The target is a DUF2169 domain-containing protein from Streptomyces.

Target sequence: MDWQLPHGETVHTRHDIAFATGVAPKVAGLRSFRDPDGRDIEAELTGTGWPPGPGFQPRDRSGQSGVRVMDVVLLGIPRLINAISNAAGPGGNLATEPRGLGQSQEPHFEVEDFPVVYAAPGAVARTLPWQLDPARRPKGYRTDLLLTDRRLVILGLPDGSDQTSAQELWSLPRAGVADAELMTFSQGPSDVRLCFTDESWTRWHVRDAARFVGHVRGERSPVLRDRLTPQQRAQIGELMAHPPLEVARSLGKAHAVEEEPQLELLADGVVAVHLQVPLSNGSRIPLTAHLDPAGADVTPEGETL

Starting binder: MYFTLELPVAFKDDDGDLYYLELNLIYENGKFKAEESDSYRILPDDYDTEDYIRARRDGDYTIVTFDDGDTFRFPKV

The two are predicted to dock like this:
């Protein structure tokens, strides 16, 4: 392995991430990268060496077909323009009732504007690597975020299927992070806003975003493997050596896990084990298991099976 | 054995609309069941879903089709 953390630094969690630009809906308003006055900073980013971004074409506000797709509507849909207009009551926030597909009401400003970076010159969010942008990076390029006991680290993987290709692109001490917020409107569970202490911020697509946010906020209890019971360590070793993935046969053969597991301590000594299981086709499948102090498989609530 | 696998999938509803959602496959004592996320993202008509695993509802089952064409049938949790 070519890249390694410094001795004594430990990973709390690792996530596949990208700027939210890759899945952002078209909007009526401005480009995604802004200064604090809302101004487009594309030319300034190019001046610092960013590759050209995609052309910007604001959403057409005539939205005829989009009106009928009402939730968080990507299709430029003022889905419930009527529902958003119905929230025109005095200061009232009207939420659309959830349906079988978990529908929710999109905040008005998300339909008109979708900023992904918001940063003054010299601010932390201006230092983020352009490789986070799927529209600018090569095909097959992947970016991973590590949250360690000391800092955030962004790794670039020029070959996203090859962990040994990882290179450190960026890091920031944890003290530089003010907050991470799971965005709860209808964009799904992967949408996170990360705020820095200098008031700059960025919006990311984060795989397993709730766990990332929980770790940033100190709501999760990372634990080192050597602090587990011998039975837990033995079972983790078995899971890593022989991942039990019947489904993976359709994706290719599962290989032994060599990436360090992310471990969380829960109630009653239960440990949540998060693995990234590599498949022969180059993809990775997240696997989560729970082990009681005796190393037995339990539910997340600690109940025996 | 109890564990979960998280699959990012493109889900097609009965009306033909295409969604991105997280599909949790829960393994319990030799069997998989499917639990769908209660949040989702509607995909545009021209969105490239070639790399996504596909799923659809069939009664009390979720039908998952992998990119090699293999299809699996998982009871809903």
């Amino acid at each position: 392995m070519d890249w390694q953390l410094p001795h004594g630094e430990t990973v709390h969690t690792r996530h596949d991430i990208a700027f939210a630009t890759g899945v952002a809906p078209k909007v009526a308003g401005l480009r995604s990268f802004r200064d604090p006055d809302g101004r487009d900073i594309e030319a300034e980013l190019t001046g610092t060496g960013w590759p050209p971004g995609p052309g910007f074409q604001p959403r057409d506000r005539s939205g005829q077909s989009g009106v009928r797709v009402m939730d968080v509507v990507l299709l430029g849909i003022p889905r419930l323009i009527n529902a958003i207009s119905n929230a025109a009551g005095p200061g009232g926030n009207l939420a659309t009732e959830p349906r079988g597909l978990g529908q929710s009401q999109e905040p008005h400003f998300e339909v008109e504007d979708f900023p992904v970076v918001y940063a003054a010159p010299g601010a932390v969010a201006r230092t983020l690597p352009w490789q986070l942008d799927p529209a600018r990076r090569p095909k097959g390029y992947r970016t991973d975020l590590l949250l360690t006991d000391r800092r955030l680290v962004i790794l670039g993987l020029p070959d996203g299927s090859d962990q040994t290709s990882a290179q450190e692109l960026w890091s920031l001490p944890r003290a530089g992070v003010a907050d991470a917020e799971l965005m709860t409107f209808s964009q799904g569970p992967s949408d996170v806003r990360l705020c820095f202490t200098d008031e700059s911020w960025t919006r990311w697509h984060v795989r397993d975003a709730a766990r990332f946010v929980g770790h940033v906020r100190g709501e999760r209890s990372p634990v080192l493997r050597d602090r587990l019971t011998p039975q837990q360590r033995a079972q983790i070793g078995e899971l890593m050596a022989h991942p039990p993935l019947e489904v993976a046969r359709s994706l290719g053969k599962a290989h032994a896990v060599e990436e360090e597991p992310q471990l969380e301590l829960l109630a009653d000594g239960v440990v949540a084990v998060h693995l990234q299981v590599p498949l022969s086709n180059g993809s990775r499948i997240p696997l989560t298991a729970h082990l009681d102090p005796a190393g037995a498989d339990v539910t997340p609530e600690g109940e025996t099976l | 054995m109890y564990f979960t696998l998280e699959l990012p999938v493109a889900f097609k509803d009965d009306d033909g609309d295409l969604y991105y959602l997280e599909l949790n496959l829960i393994y319990e004592n030799g069997k998989f069941k499917a639990e769908e996320s209660d949040s989702y993202r509607i995909l545009p008509d021209d969105y490239d879903t070639e790399d996504y695993i596909r799923a659809r509802r069939d009664g009390d089952y979720t039908i998952v089709t992998f990119d090699d064409g293999d299809t699996f049938r998982f009871p809903k949790v």

All structures and binding effects here, however plausible, are computed predictions rather than measurements.

Q: What does the double swap Asn29→Asp/Pro44→Asp do for the binder?

A: Predicted binding is essentially unchanged, so the start remains the running best. Both loop positions are peripheral: residue 29 grazes target Leu305 either way, and Asp44 only skims target Pro134 and Ala135. The binder settles differently, and its Glu6 gains a salt bridge to target Arg207, with no net benefit.

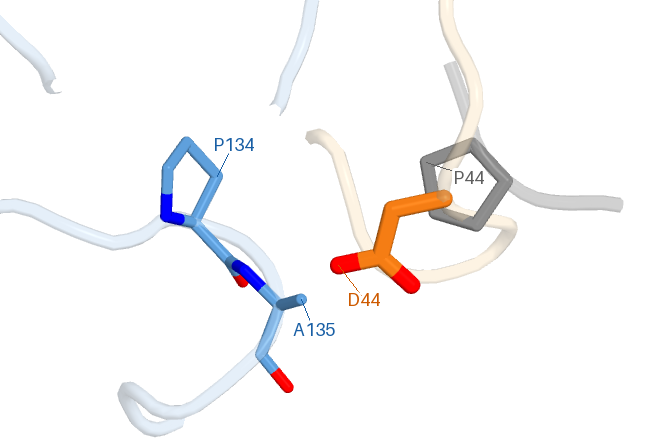
Pro44→Asp near target Pro134 and Ala135, with the old binder overlaid on the new pose, the old side chain gray, the new one orange and target residues blue. Each close-up shows one of several predicted models, with close polar atoms joined by dashes; the text follows the consensus of the predictions, so the two can differ.

Q: How does Glu28→Trp, in the binder's second strand, fare?

A: It makes no real difference to predicted binding and is not kept. Glutamate and tryptophan both rest against target Leu305, so the big ring apparently adds little there.

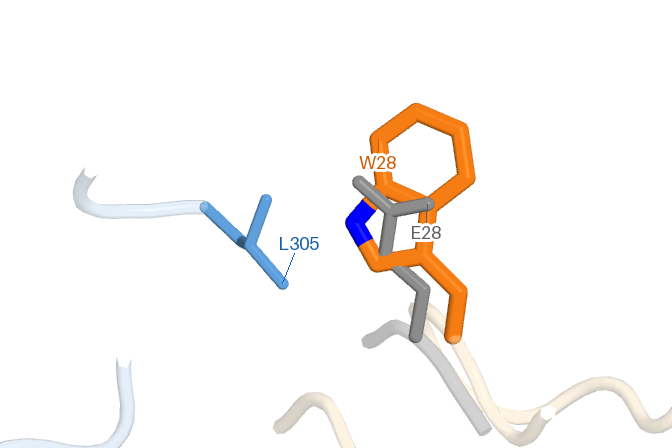
Glu28→Trp beside target Leu305.

Q: What about Glu6→Thr, in the first strand?

A: This variant is expected to be a stronger binder and becomes the running best. Glu6 holds a negative charge close to target Asp208. Threonine removes that charge while keeping the backbone hydrogen bond and packing with target Pro286. Relief from repulsion is the likely explanation, and threonine's preference for strands may also help.

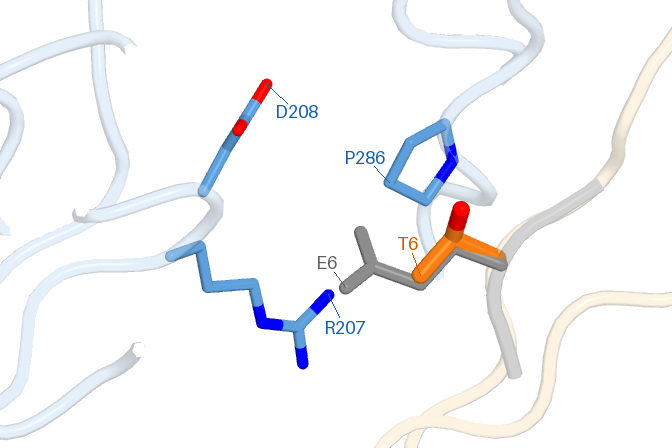
Glu6→Thr with target Arg207, Asp208 and Pro286.

Q: What happens with Glu28→Phe/Asp38→Ile?

A: Predicted binding is reduced, and both swaps are dropped. Phe28 still lies against target Leu305, while loop residue 38 loses its faint touch on target Pro78. Since another aromatic was tolerated at 28, suspicion falls on Ile38, a greasy side chain with no lasting target partner, though the pair cannot be separated.

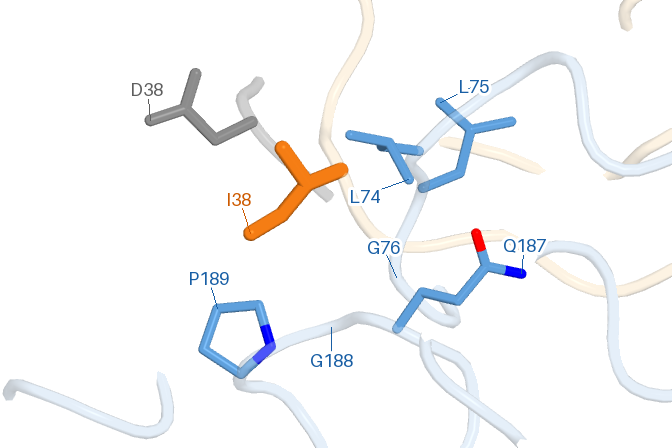
Asp38→Ile with target Leu74 to Gly76 and Gln187 to Pro189.

Q: Does Ile42→Pro/Arg57→Lys change anything?

A: Predicted binding stays about level, so the running best stands. In the fourth strand, Ile42 brushes target Gly22 and Val23, whereas proline sits against target Gln187. Residue 57 stays off the interface. The new contact may be offset by those lost between binder Pro8 and target Arg207, and binder Tyr20 and target His205.

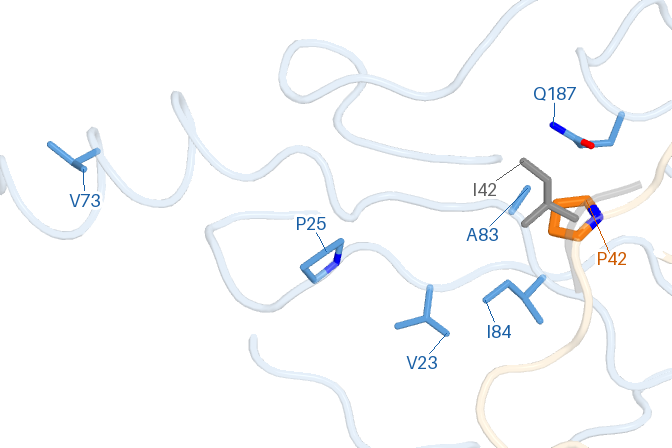
Ile42→Pro among target residues including Val23 and Gln187.

Q: Where does Arg41→Tyr/Pro44→Asp lead?

A: The result is expected to be a weaker binder and is set aside. Arg41, in the fourth strand, contacts target Val23 and Asp191. Tyrosine keeps Val23 but meets target Met70 and Ser186, with the binder in a different pose, and residue 44 loses its hold on target Gly22. Removing a positive charge near Asp191 may hurt, but either swap could contribute.

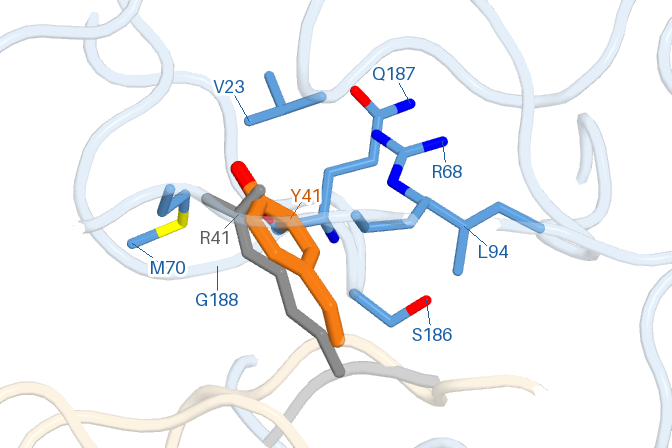
Arg41→Tyr near target Val23, Met70 and Ser186, with the old binder overlaid on the new pose.

Q: What is the effect of Phe3→Ile, in the first strand?

A: Predicted binding is reduced, so phenylalanine stays. Its ring reaches both Pro244 and Leu287 on the target, while isoleucine reaches only Pro244. Binder Glu28 also slips away from target Leu305. Being hydrophobic seems insufficient here, as the side chain probably needs to span the patch too.

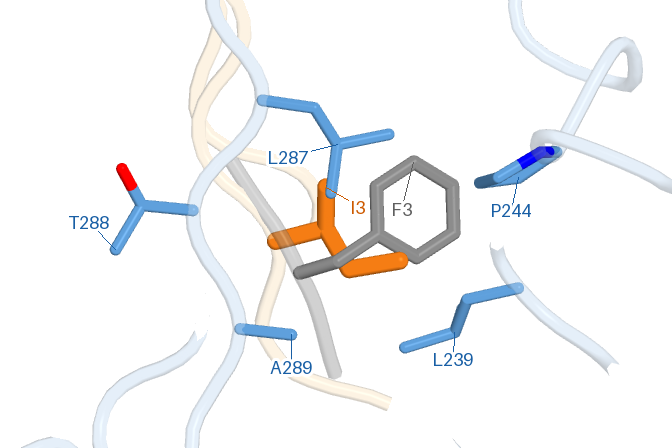
Phe3→Ile among target residues including Pro244 and Leu287.

Q: How does the binder respond to Leu7→Arg/Asp67→Asn?

A: Predicted binding is sharply reduced, and the pair is discarded. In the running best, first-strand Leu7 leans on target Ile285, while loop residue Asp67 hardly meets target Asn281. The variant cannot be placed reliably, so its contacts are unknown. A charge forced against a hydrophobic surface is a plausible cause, although Arg7 is not tested alone.

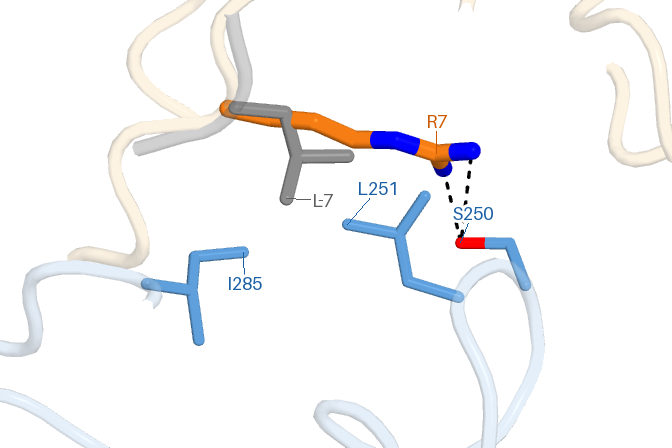
Leu7→Arg with target Ser250, Leu251 and Ile285.

Q: What comes of Pro8→Leu/Glu22→Asp?

A: Predicted binding is improved, and both swaps join Thr6 in the running best. In the second strand, Glu22 hydrogen-bonds to target Ser190, whereas the shorter aspartate forms a salt bridge with target Arg207. Leu8 touches that arginine less than proline does, but restores a backbone NH, which may suit the first strand. The salt bridge is an appealing explanation, yet the credit belongs to the pair.

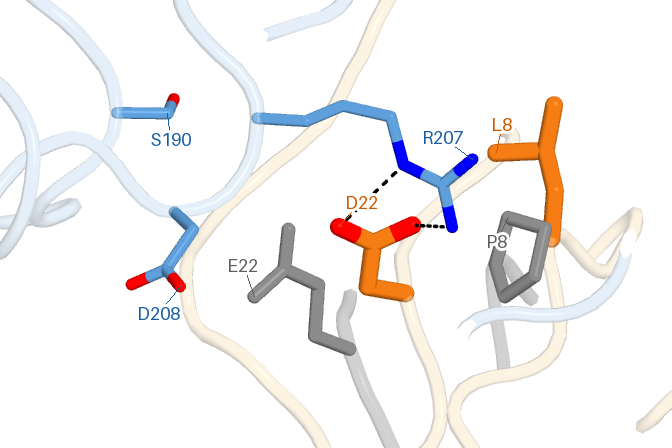
Glu22→Asp and Pro8→Leu with target Ser190, Arg207 and Asp208.

Q: And Tyr20→Glu/Ile42→Pro?

A: This design is expected to be a stronger binder, and both swaps carry forward. Residue 20, in the second strand, has no persistent target partner in either form. Pro42 nestles against target Val23, where isoleucine only grazed target Gly22. Binder Leu8 now packs against target Arg207, and binder Ser39 hydrogen-bonds to the backbone of target Asp208. Pro42 brought no gain in its earlier pairing, so the benefit may depend on the accompanying swaps.

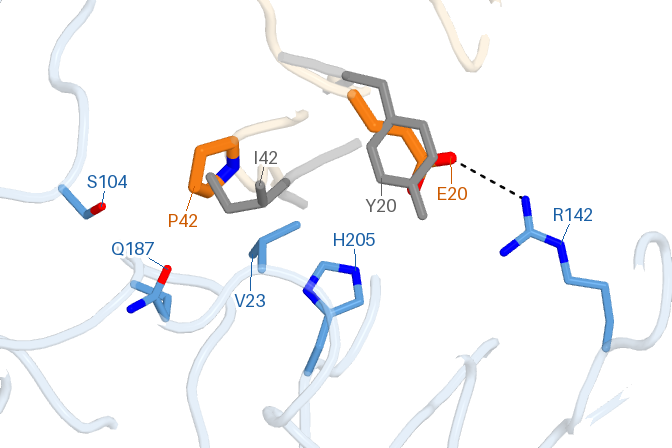
Ile42→Pro and Tyr20→Glu with target residues including Val23, Arg142 and His205, the old binder overlaid on the new pose.

Q: How does Glu20→Arg/Phe32→Leu compare?

A: Predicted binding is reduced, leaving the running best in place. Phe32, in the third strand, covers target Val247 and Ala248, but leucine scarcely reaches Val247. The binder's new Leu8 and Ser39 contacts also vanish. Lost hydrophobic packing is a reasonable explanation, though the charge reversal at 20 could matter even without direct contact.

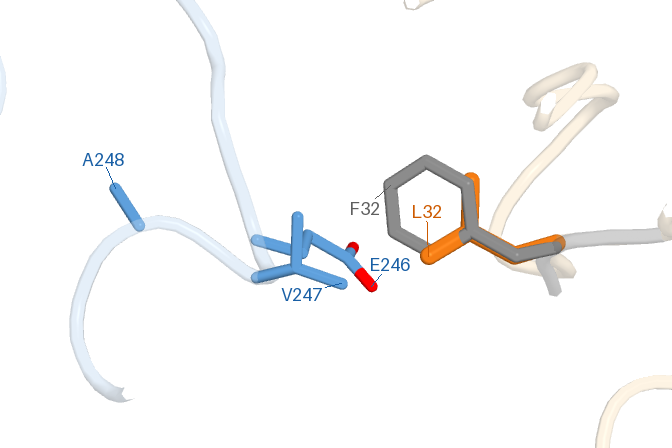
Phe32→Leu beside target Glu246, Val247 and Ala248.

Q: What does the charge reversal Asp15→Arg do?

A: Predicted binding is about the same, and the swap is not retained. This loop residue skirts target Arg99 and Gly100 as aspartate, and target Pro98 and Arg99 as arginine. The contact is probably too slight for charge to count.

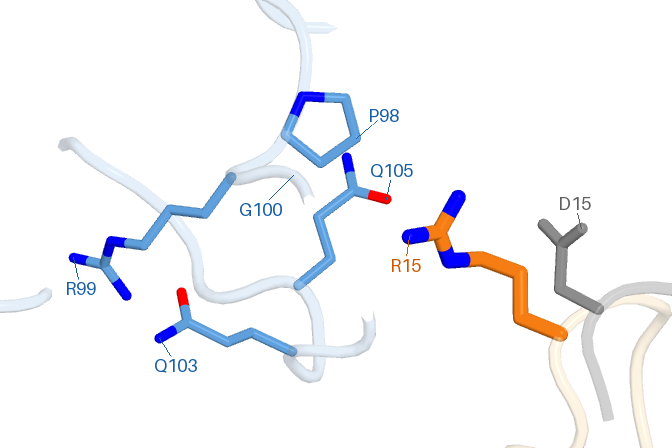
Asp15→Arg near target residues including Pro98, Arg99 and Gly100.

Q: How about Tyr2→Arg/Tyr40→Arg?

A: A weaker binder is expected, so both tyrosines stay. Near the binder's N terminus, Tyr2 lies across target Val298, Thr299, Pro300 and Leu305. Arginine keeps only Thr299 of these, adding a salt bridge to target Glu303 and a backbone hydrogen bond to target Asp297. Residue 40 makes only glancing contacts either way, while binder Leu8, Glu28 and Ser39 lose theirs. The new polar links apparently fail to repay these losses.

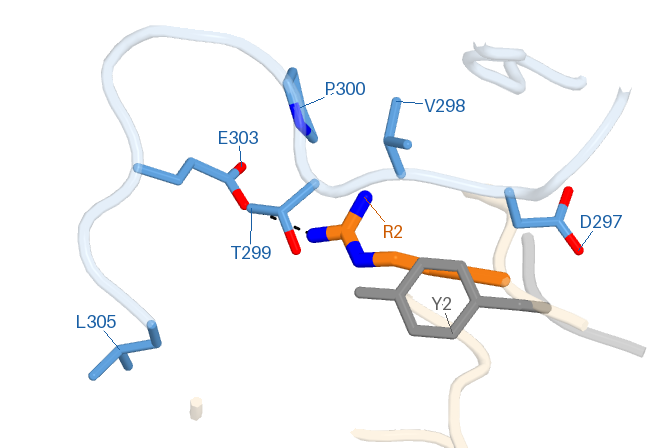
Tyr2→Arg with target Asp297 to Pro300, Glu303 and Leu305.

Q: What follows from Met1→Val/Phe32→Ile?

A: This variant is expected to be a far weaker binder and is rejected. Before the swaps, Met1 sits against target Pro244 and Phe32 against target Val247 and Ala248. Afterward, no trustworthy bound arrangement emerges. The shorter, branched side chains may fail to reach this surface. That fits the Leu32 trial, although neither trial isolates position 32.

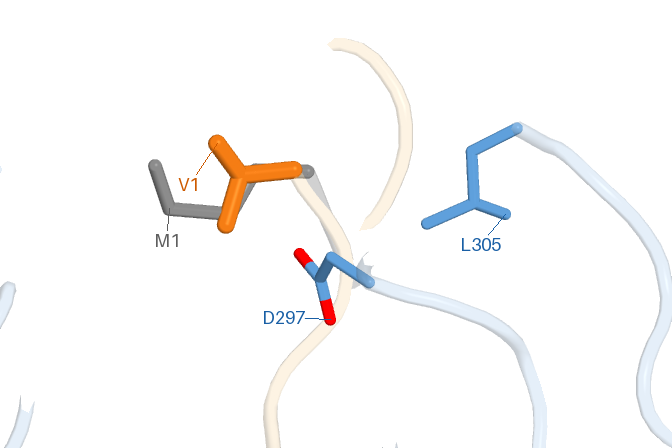
Met1→Val with target Asp297 and Leu305, the old binder overlaid on the new pose.

The best design of the series carries Glu6→Thr/Pro8→Leu/Tyr20→Glu/Glu22→Asp/Ile42→Pro. It is expected to be a far stronger binder than the start, and its interface is modelled with confidence.

Best design: MYFTLTLLVAFKDDDGDLYELDLNLIYENGKFKAEESDSYRPLPDDYDTEDYIRARRDGDYTIVTFDDGDTFRFPKV

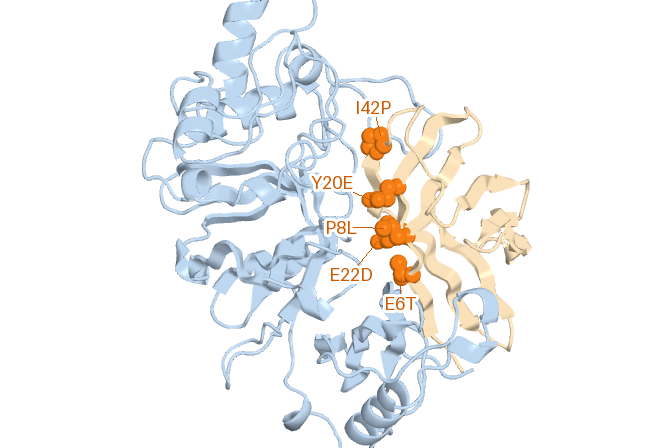
The whole final complex, with the target pale blue, the binder pale orange and side chains that differ from the start as orange spheres.

For this target, the predictions favor a binder whose first strand pairs with the target's, through backbone hydrogen bonds from binder Thr4 and Thr6 to target Thr288 and Pro286. Large hydrophobic side chains surround that pairing. Binder Phe3, Leu5 and Leu7 cover target Pro244, Leu245, Leu251, Ile285 and Leu287, while binder Tyr2 lies along the target's C-terminal loop. Binder Phe32 rests on target Val247, and binder Phe66 and Phe72, never varied, meet target Ser250.

Around target Arg207 and Asp208, the predictions favor a neutral residue at binder position 6 and an aspartate at 22, accompanied by Leu8. Pro42 against target Val23 is favored together with Glu20.

They argue against a negative charge at binder position 6 and a smaller side chain at 3. From paired swaps, they also caution against shrinking 32, putting arginine at 2 or 7, or introducing Ile38 or Tyr41. Changes at the fringe, such as binder positions 15, 28 and 29, offer little predicted gain.